Designing a minibinder for a hydrogenase maturation protease

The target is a hydrogenase maturation protease from Thermofilaceae, or possibly one domain of it. The binding site combines an exposed strand edge, a neighboring helix and the largely hydrophobic surface between them.

Target sequence: MVFVGIGNPLSGDDGVGFYVARKLIKKGFGEYVVVAGPNPELHIRKIKEKKPDVLILIDAVDMGLKPGCILVAPVPGSEFKPVPISTHSIPLAILVDMLQVKTYLIGIQVEKIEFGAEMSRSVREAGDTITEIITSMLSDRDVA

Starting binder, 78 residues: RREEEEEEEEEEEEEEEEEEGGKGRIRVVRLPRKANKRSAVEQLRRLRDSDDDDDEYFLIKPGKNGTFTIYIIRPPEQ

The predicted pose of the binder on its target:
């Protein structure tokens, strides 16, 4: 299982995936993590080199819910009707097609996406929450 | 050992989709379940052990004092 942090740390809440990935590395789980930043398509080779059996994308989403809600959902390939909730340069479905790995999204509902803004409290707290959940999952067994 | 935190009062509350603020469309089609960190960990672990795509989605709503509610949801049909 490999976690990919997606997002632009310079754009407020859009940086939450980056934030979570960096925290997981600081907690010692770097072997399970790729910090992809705003252009995940540039890290395909790094992701494949980890030989993931399951890929978990961590990303900011705008799905019209209360800020800080966390969606955990499968990411289908491009033949499926995509839901364009990502804020990034390419649709996640295309990323899935390139990786050919079972892929899930952990999407954190943003409050505000704004260049130069700080991450909102609700989104940061959600990022901390999912970080703790992932950390607990990875620590519970040696088989992460 | 405390099990007060284990009292998941299953609420027969169905949370339908809100008016979307954009193009995204998430539909809640199962009753929400109150949960703790352990339940969330188990949901995430299912993704690793996963068999197939039973198309179950999870929504975690943070609550107060470090609590959260987990919703089992389904994608919209078609």
């Amino acid at each position: 299982m490999v976690f990919v942090g997606i997002g632009n740390p310079l754009s407020g809440d859009d940086g939450v995936g980056f934030y979570v990935a960096r925290k997981l590395i600081k907690k010692g789980f770097g072997e399970y993590v790729v910090v992809a930043g705003p252009n995940p398509e540039l890290h395909i080779r790094k992701i494949k080199e980890k030989k993931p059996d399951v890929l978990i994308l961590i990303d900011a989403v705008d799905m019209g819910l209360k800020p800080g809600c966390i969606l955990v959902a499968p990411v289908p390939g491009s033949e499926f009707k995509p839901v364009p909730i990502s804020t990034h340069s390419i649709p996640l479905a295309i990323l899935v097609d390139m990786l050919q790995v079972k892929t899930y999204l952990i999407g954190i509902q943003v409050e505000k996406i704004e260049f130069g803004a700080e991450m909102s409290r609700s989104v940061r707290e959600a990022g901390d929450t999912i970080t703790e959940i992932i950390t607990s999952m990875l620590s519970d067994r040696d088989v992460a | 050992r405390r099990e007060e935190e284990e009292e998941e009062e299953e609420e027969e509350e169905e949370e339908e989709e809100e008016e979307e603020g954009g193009k995204g469309r998430i539909r809640v089609v199962r009753l929400p379940r109150k949960a703790n960190k352990r339940s969330a960990v188990e949901q995430l672990r299912r993704l690793r052990d996963s068999d197939d795509d039973d198309d179950e989605y999870f929504l975690i709503k943070p609550g107060k004092n470090g609590t959260f509610t987990i919703y089992i949801i389904r994608p919209p049909e078609q």

The binder's third strand pairs with target Ile70 and Val72 through backbone hydrogen bonds, while its second helix lies against target Ile133, Ser136 and Met137. Every structure here is computed, and every effect on binding comes from a calculated score rather than an experiment. All mutations are in the binder. Each variant is built on and compared with the reference, the best design so far.

1. What do Phe58Met and Lys61Leu do in the third strand? Predicted binding is about the same, so the reference stays. Met58 keeps the backbone bond and side-chain contact with target Val72, and Leu61 meets target Cys69 as lysine did. Binder Phe68 loses touch with target Ile133. An aromatic ring at 58 appears dispensable.

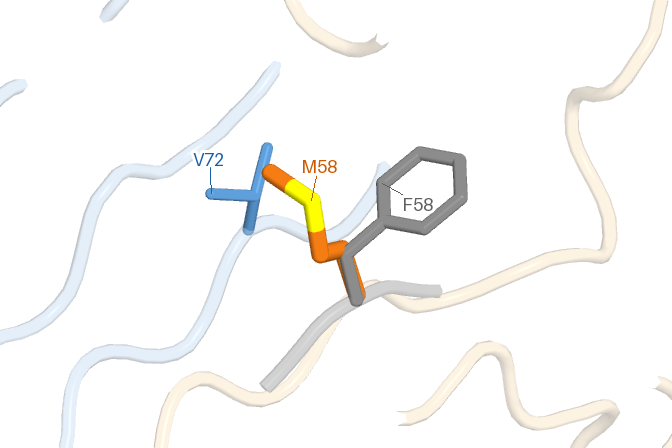
Phe58Met beside target Val72, with the old side chain gray, the new one orange and target residues blue. The close-ups each come from a single predicted structure, whose polar contacts are dashed; the text goes by what most predictions agree on, which may be fewer bonds.

2. How does the same strand respond to Ile60Leu and Lys61Glu? This variant ranks better and becomes the reference. Leu60 keeps the backbone bond to target Ile70 and adds side-chain packing against it, perhaps because leucine branches farther from the backbone. Glu61 still meets target Cys69, and binder Pro62 gains contacts with target Lys66 and Cys69, including a backbone hydrogen bond to Lys66. The two mutations' shares cannot be separated.

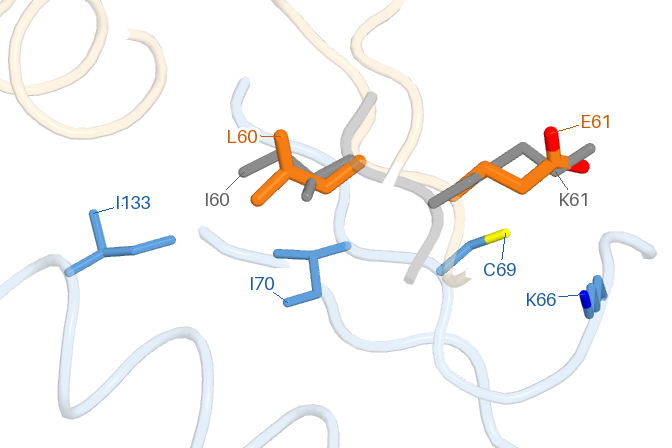
Ile60Leu and Lys61Glu with target Lys66, Cys69, Ile70 and Ile133.

3. What follows from Tyr57Met, Leu59Val and Leu60His, all in that strand? Predicted affinity falls sharply, and the variant is dropped. The original side chains covered target Leu65, Ile70, Leu71 and Ala73; now the binder cannot be placed reliably. Shrinking two of them while making the third polar plausibly undermines the packing around the paired strands.

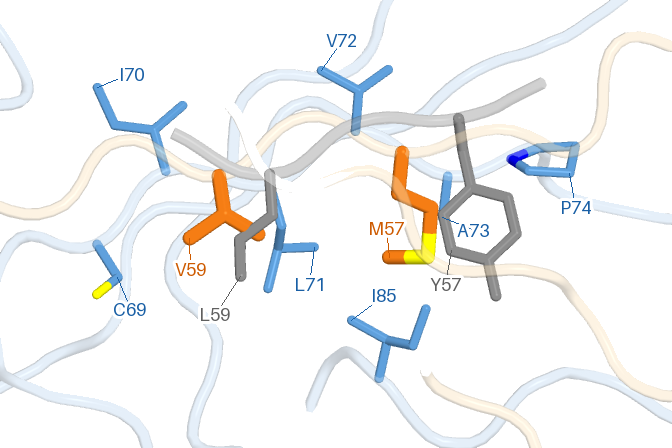
Tyr57Met and Leu59Val along target Cys69 to Pro74.

4. What about Leu44His in the second helix, Asp55Glu in the following loop and Phe58Tyr in the strand? The variant is far inferior by the score and is discarded. No dependable binding arrangement emerges. Leu44 lay against target Ile134 and Met137, and Phe58 against Val72, whereas Asp55 had no lasting contact. Polar groups on this greasy surface are a likely cause.

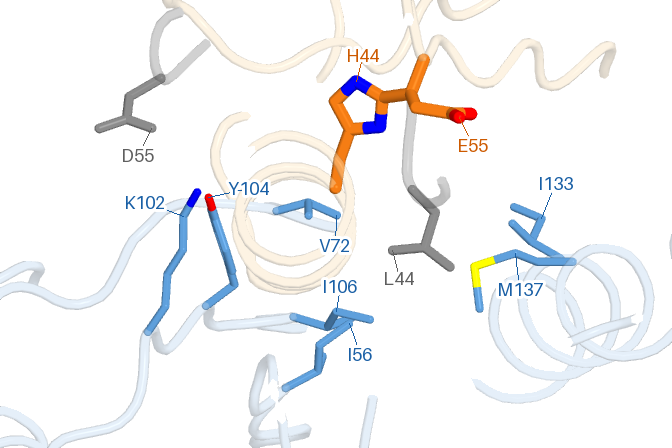
Leu44His and Asp55Glu, with the variant laid onto the earlier pose, near target Val72, Lys102, Tyr104 and Met137.

5. Do the loop mutations Asp54Ile and Asp55Asn matter? The ranking hardly moves, and neither is kept. Both aspartates were free of lasting target contacts. Ile54 now reaches target Tyr104, and binder Arg48 and Asp51 gain hydrogen bonds to target Met137 and Lys102. Additional contacts do not necessarily raise predicted affinity.

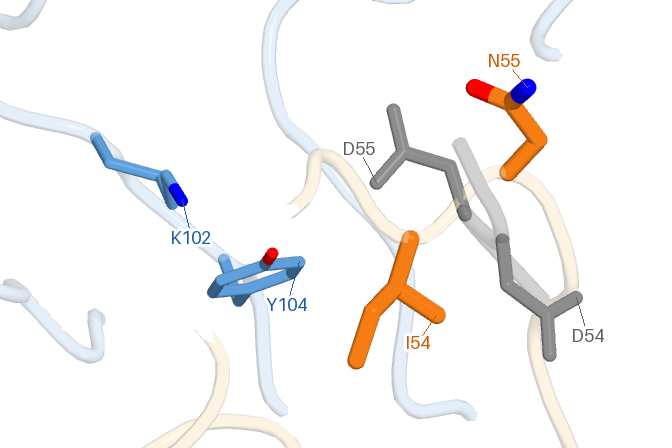
Asp54Ile and Asp55Asn near target Lys102 and Tyr104.

6. How do Arg33Ile, Lys37Ile and Arg48Phe in the helix fare together with Phe58Ile in the strand? Predicted binding is stronger, and all four enter the reference. Arg48 met only target Met1, but in a shifted pose Phe48 also reaches target Ile56, Val72, Tyr104 and Met137. Ile37 trades a hydrogen bond to target Ser136 for contact with Ile133. Ile58 retains only its backbone bond, and position 33 stays off the interface. Filling the hydrophobic patch with a ring is an attractive explanation, though it is not tested alone.

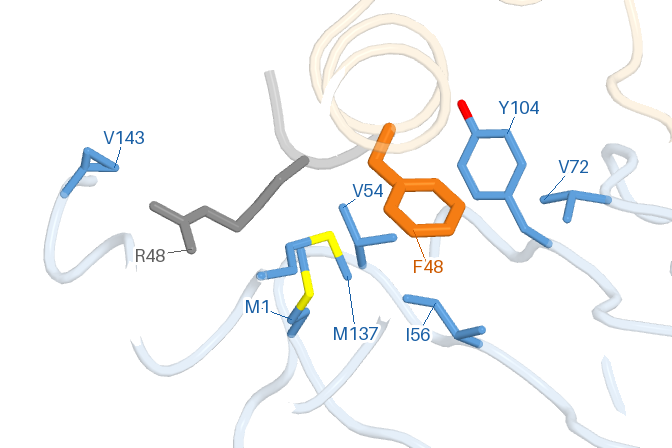
Arg48Phe among target Met1, Val54, Ile56, Val72, Tyr104 and Met137.

7. What happens with Pro76Tyr and Glu77Asn in the binder's tail? Predicted affinity is essentially unchanged, and the reference stands. Pro76 only grazed target Glu79, and neither new residue engages the target, so the tail seems peripheral.

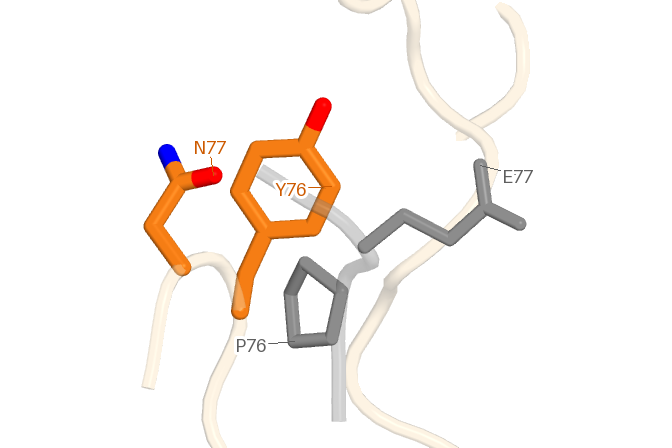
Pro76Tyr and Glu77Asn, with the old binder laid onto the new pose and no target residue close enough to draw.

8. What is the effect of Arg2Ser and Glu13Ile in loops, plus Leu47Tyr in the helix? The variant ranks about level and is not adopted. The loop positions remain away from the target. Tyr47 preserves leucine's contacts with target Val72 and Tyr104 and adds Ala73, while binder Arg45 loses target Met137. There appears to be room for a ring at 47, but no evident reward.

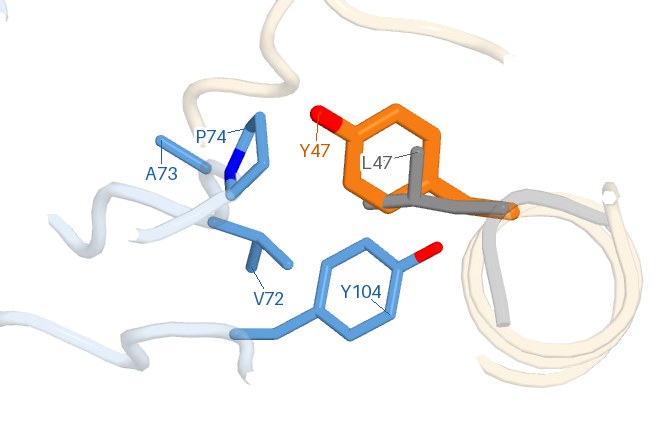
Leu47Tyr with target Val72, Ala73, Pro74 and Tyr104.

9. Where do Asp51Pro and Glu56Ser, in the loop between helix and strand, leave the design? They are expected to help and are carried forward. The contacts do not explain why: Pro51 gives up a faint touch on target Lys102, Ser56 merely brushes target Pro74, and binder Tyr57 loses target Pro74 and Phe80. Proline may steady the loop by restricting its backbone.

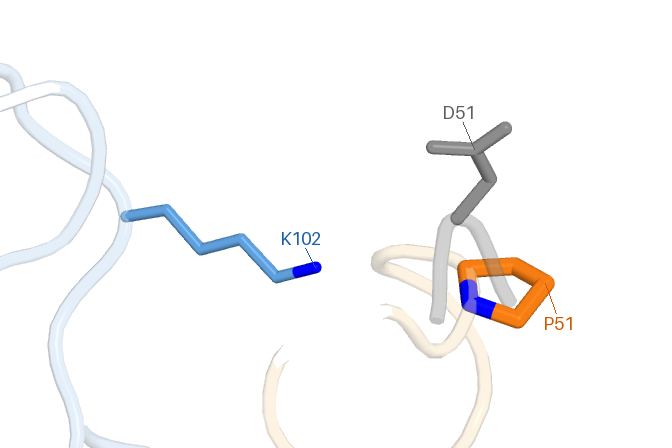
Asp51Pro near target Lys102.

10. What comes of Tyr57Phe and Leu59Ile in the strand? The score shows no real difference, so the reference is retained. Phe57 keeps target Leu71 and Ala73 and adds Ser78 and Phe80, while Ile59 meets target Leu65 as leucine did. The tyrosine hydroxyl seems unnecessary.

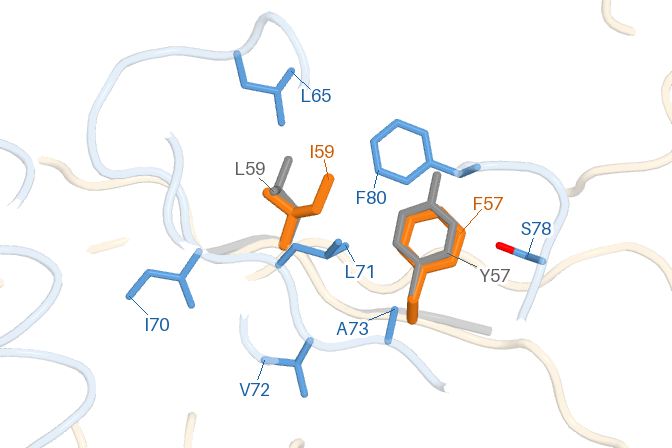
Tyr57Phe and Leu59Ile with target Leu65, Leu71, Ala73, Ser78 and Phe80.

11. How do the loop mutations Asp52Asn and Ser56Val compare? Predicted binding is weaker, and both are rejected. Neutral Asn52 loses aspartate's salt bridge to target Lys102, and binder Phe48 loses its backbone bond to that lysine. Val56, like serine, only skims target Pro74. The missing charge pair may outweigh the packing gained elsewhere.

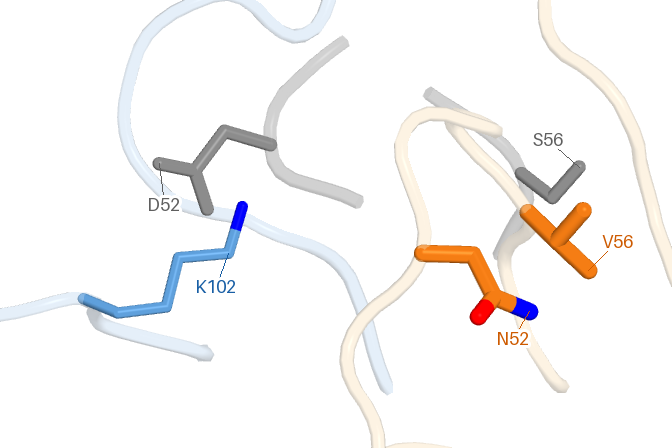
Ser56Val and Asp52Asn near target Lys102.

12. What results from Ile37Arg in the helix, Asp52Ser in the loop, and Tyr57Gln and Leu59Ile in the strand? The combination ranks worse and is set aside. Arg37 keeps isoleucine's contacts with target Glu132 and Ile133, but the salt bridge to target Lys102 again disappears. Gln57 loses target Leu71, although Ile59 now touches it. Since Leu59Ile was tolerated in variant 10, the lost charge and ring are likelier causes.

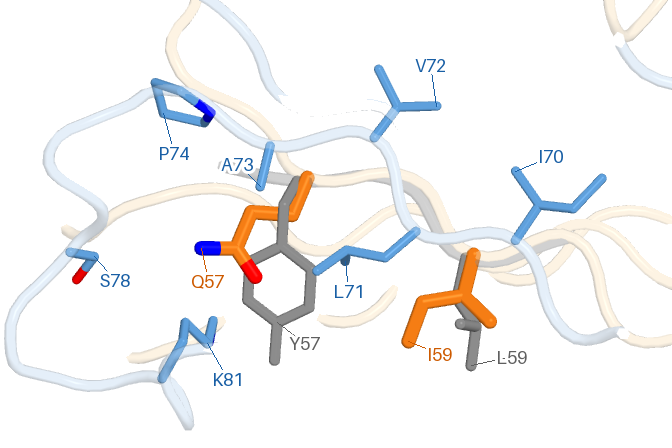
Tyr57Gln and Leu59Ile with target Ile70, Leu71, Val72 and Ala73.

13. How does the design take Phe48Tyr and Asp49Asn in the helix with Leu60Tyr and Glu61Lys in the strand? Predicted affinity drops steeply, and the reference is unchanged. The variant has no trustworthy pose, so its contacts cannot be read. A hydroxyl may be unwelcome in the hydrophobic patch that Phe48 occupied, and tyrosine may crowd target Ile70 where Leu60 fitted. Asp49 had only a marginal contact, and the starting design already accommodated Lys61.

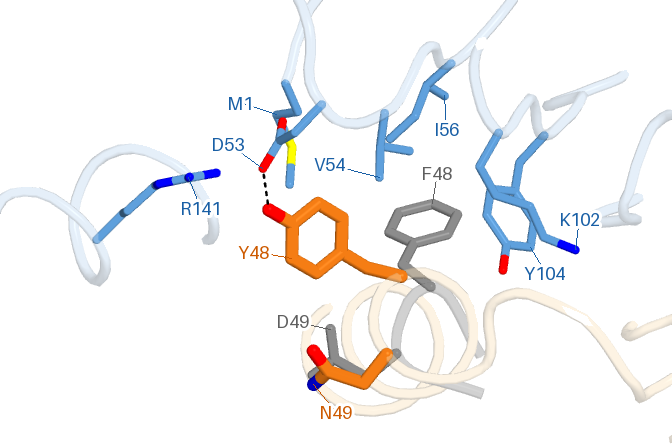
Phe48Tyr and Asp49Asn near target Met1, Val54, Ile56, Lys102 and Tyr104.

14. What do Val41Glu and Leu47Ser do on the helix? They are expected to hurt and are not kept. Glu41 gains a hydrogen bond to target Ser136 but loses Ile133 and brings its negative charge close to target Asp140. Ser47 keeps the backbone bond to target Tyr104 but gives up leucine's packing against it and Val72. Repulsion and lost hydrophobic cover could both contribute.

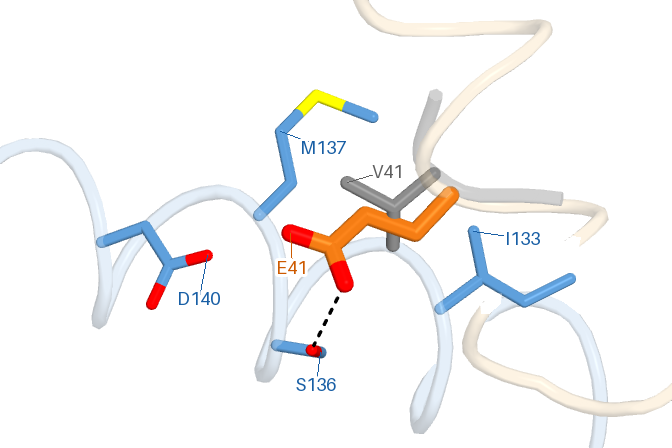
Val41Glu with target Ile133, Ser136, Met137 and Asp140.

15. What about Ser39Val and Val41Ala in the helix, with Lys64Asp in a loop? This variant is superior by the score and becomes the reference. Ala41 keeps valine's contacts with target Ile133, Ser136 and Met137, and Val39 stays clear of the target. Asp64 newly brushes target Lys66, whose charge it complements. Binder Ser50 gains a hydrogen bond to target Tyr104, and binder Phe68 regains target Ile133. Alanine may let the helices settle more comfortably, but the credit is shared.

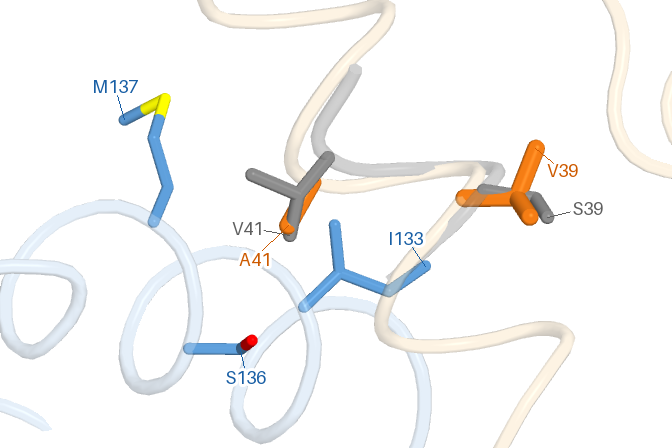
Val41Ala and Ser39Val with target Ile133, Ser136 and Met137.

16. How do Arg45Ile and Leu47Tyr in the helix, Leu59Ile in the strand and Glu77Pro in the tail work together? Predicted affinity falls, so none is adopted. Their side-chain contacts are much as before, including position 45 against target Met137. However, position 47 loses its backbone bond to target Tyr104, binder Ser50 its bonds to target Lys102 and Tyr104, and binder Ala41 its contact with target Ile133. Leu47Tyr and Leu59Ile were tolerated earlier, which points tentatively to the other mutations or the combination.

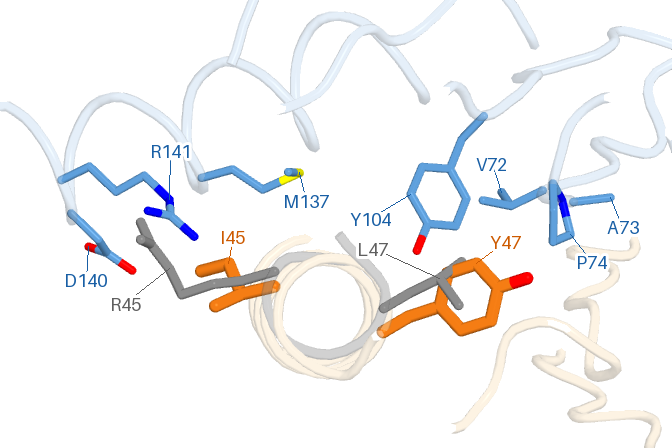
Leu47Tyr and Arg45Ile near target Val72, Tyr104, Met137 and Asp140.

17. Do Glu20Lys in the first strand, Ile73Tyr in the fourth and Pro75Leu in the tail have an effect? The variant ranks worse and is dropped. None of these positions holds a target contact before or after. Binder Ser50 loses its hydrogen bonds while binder Pro51 and Asp54 engage target Lys102. The cause is unclear and may lie within the binder's own fold.

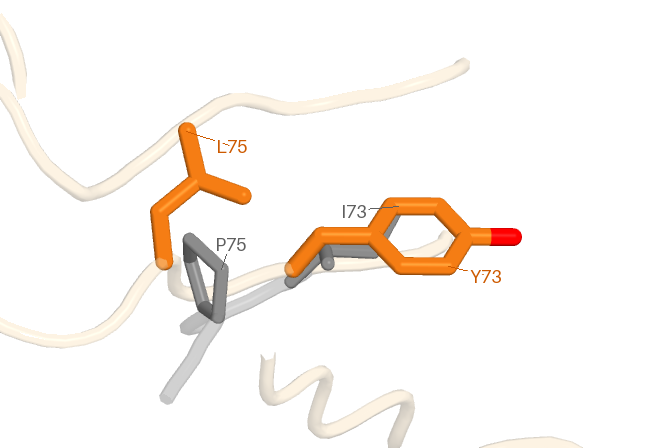
Pro75Leu and Ile73Tyr, with no target residue close enough to draw.

18. What follows from Ser50Asp in the loop and Leu59Thr in the strand? Predicted binding weakens, and the reference holds. Asp50 lacks serine's hydrogen bonds to target Lys102 and Tyr104. Thr59 only grazes target Ile70 and Leu71, whereas leucine rested against Leu65 and Leu71. Threonine is probably too small and polar for this spot, though either mutation could be responsible.

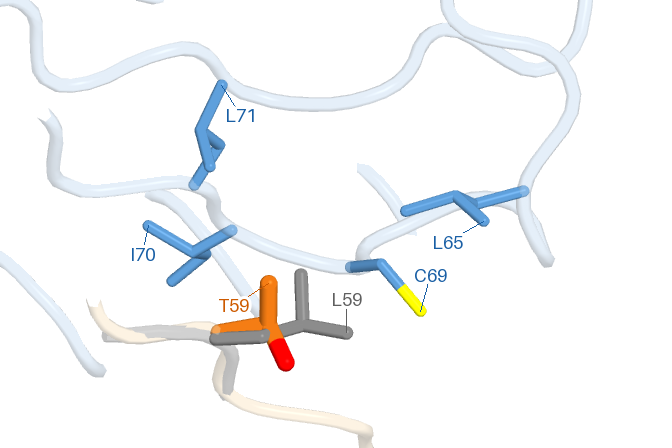
Leu59Thr with target Leu65, Cys69, Ile70 and Leu71.

19. What do Arg27Leu in the second strand and Glu42Arg in the helix change? The ranking is much the same, and they are left out. Neither position contacts the target steadily, before or after. Binder Ser50 again loses its bonds as binder Pro51 and Asp54 engage target Lys102. That exchange is neutral here, so it is unlikely to explain the earlier setbacks by itself.

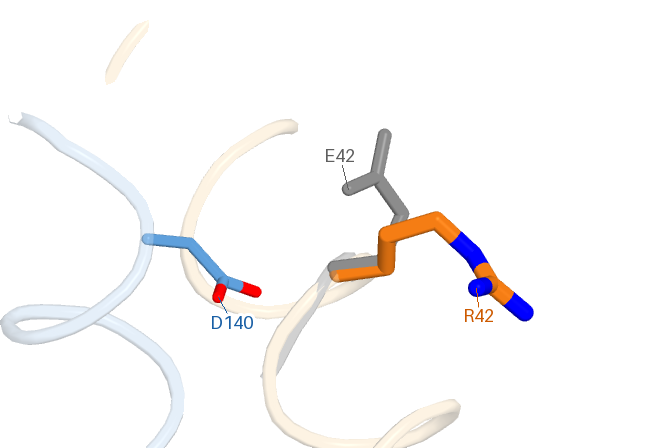
Glu42Arg near target Asp140.

The best design overall is variant 15, which combines the mutations of variants 2, 6, 9 and 15. It ranks far better than the start, and its interface is predicted with confidence.

Final sequence: RREEEEEEEEEEEEEEEEEEGGKGRIRVVRLPIKANIRVAAEQLRRLFDSPDDDDSYILLEPGDNGTFTIYIIRPPEQ

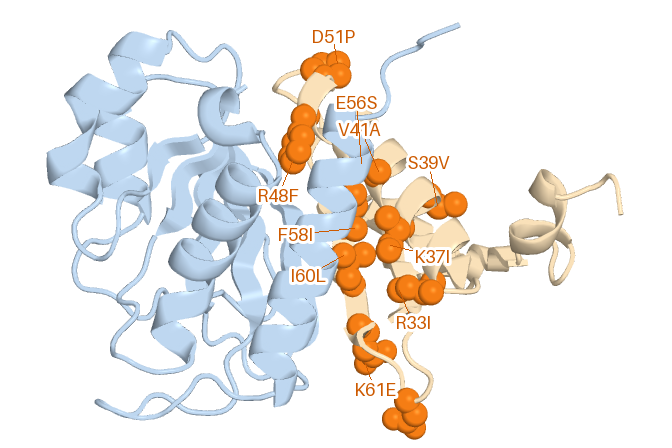
The final complex, with the target pale blue, the binder pale orange and side chains that differ from the start as orange spheres.

The predictions favor a binder that pairs a strand with the target's edge and covers the adjacent hydrophobic surface with a helix. In the strand, binder positions 58 and 60 supply backbone bonds to target Val72 and Ile70. The favored side chains are an aromatic ring at 57, leucine or isoleucine at 59 and leucine at 60, while 58 accepts several nonpolar residues. Glu61 and Pro62 continue the contact over target Cys69 and Lys66.

On the binder's helix, the predictions favor isoleucine at 37 and a small nonpolar residue at 41 against target Ile133, leucine at 44, and a sizable hydrophobic residue at 47. Phenylalanine at 48 fills the patch formed by target Ile56, Val72, Tyr104 and Met137. The following loop does best with Pro51 and with an acidic residue available to target Lys102.

Changes to avoid, judging from variants that ranked worse, are polar groups at 44, 48 or 60, small polar residues at 47 or 59, loss of the ring at 57, and a negative charge at 41 near target Asp140. Because every variant carries several mutations, these preferences remain inferences from computed combinations.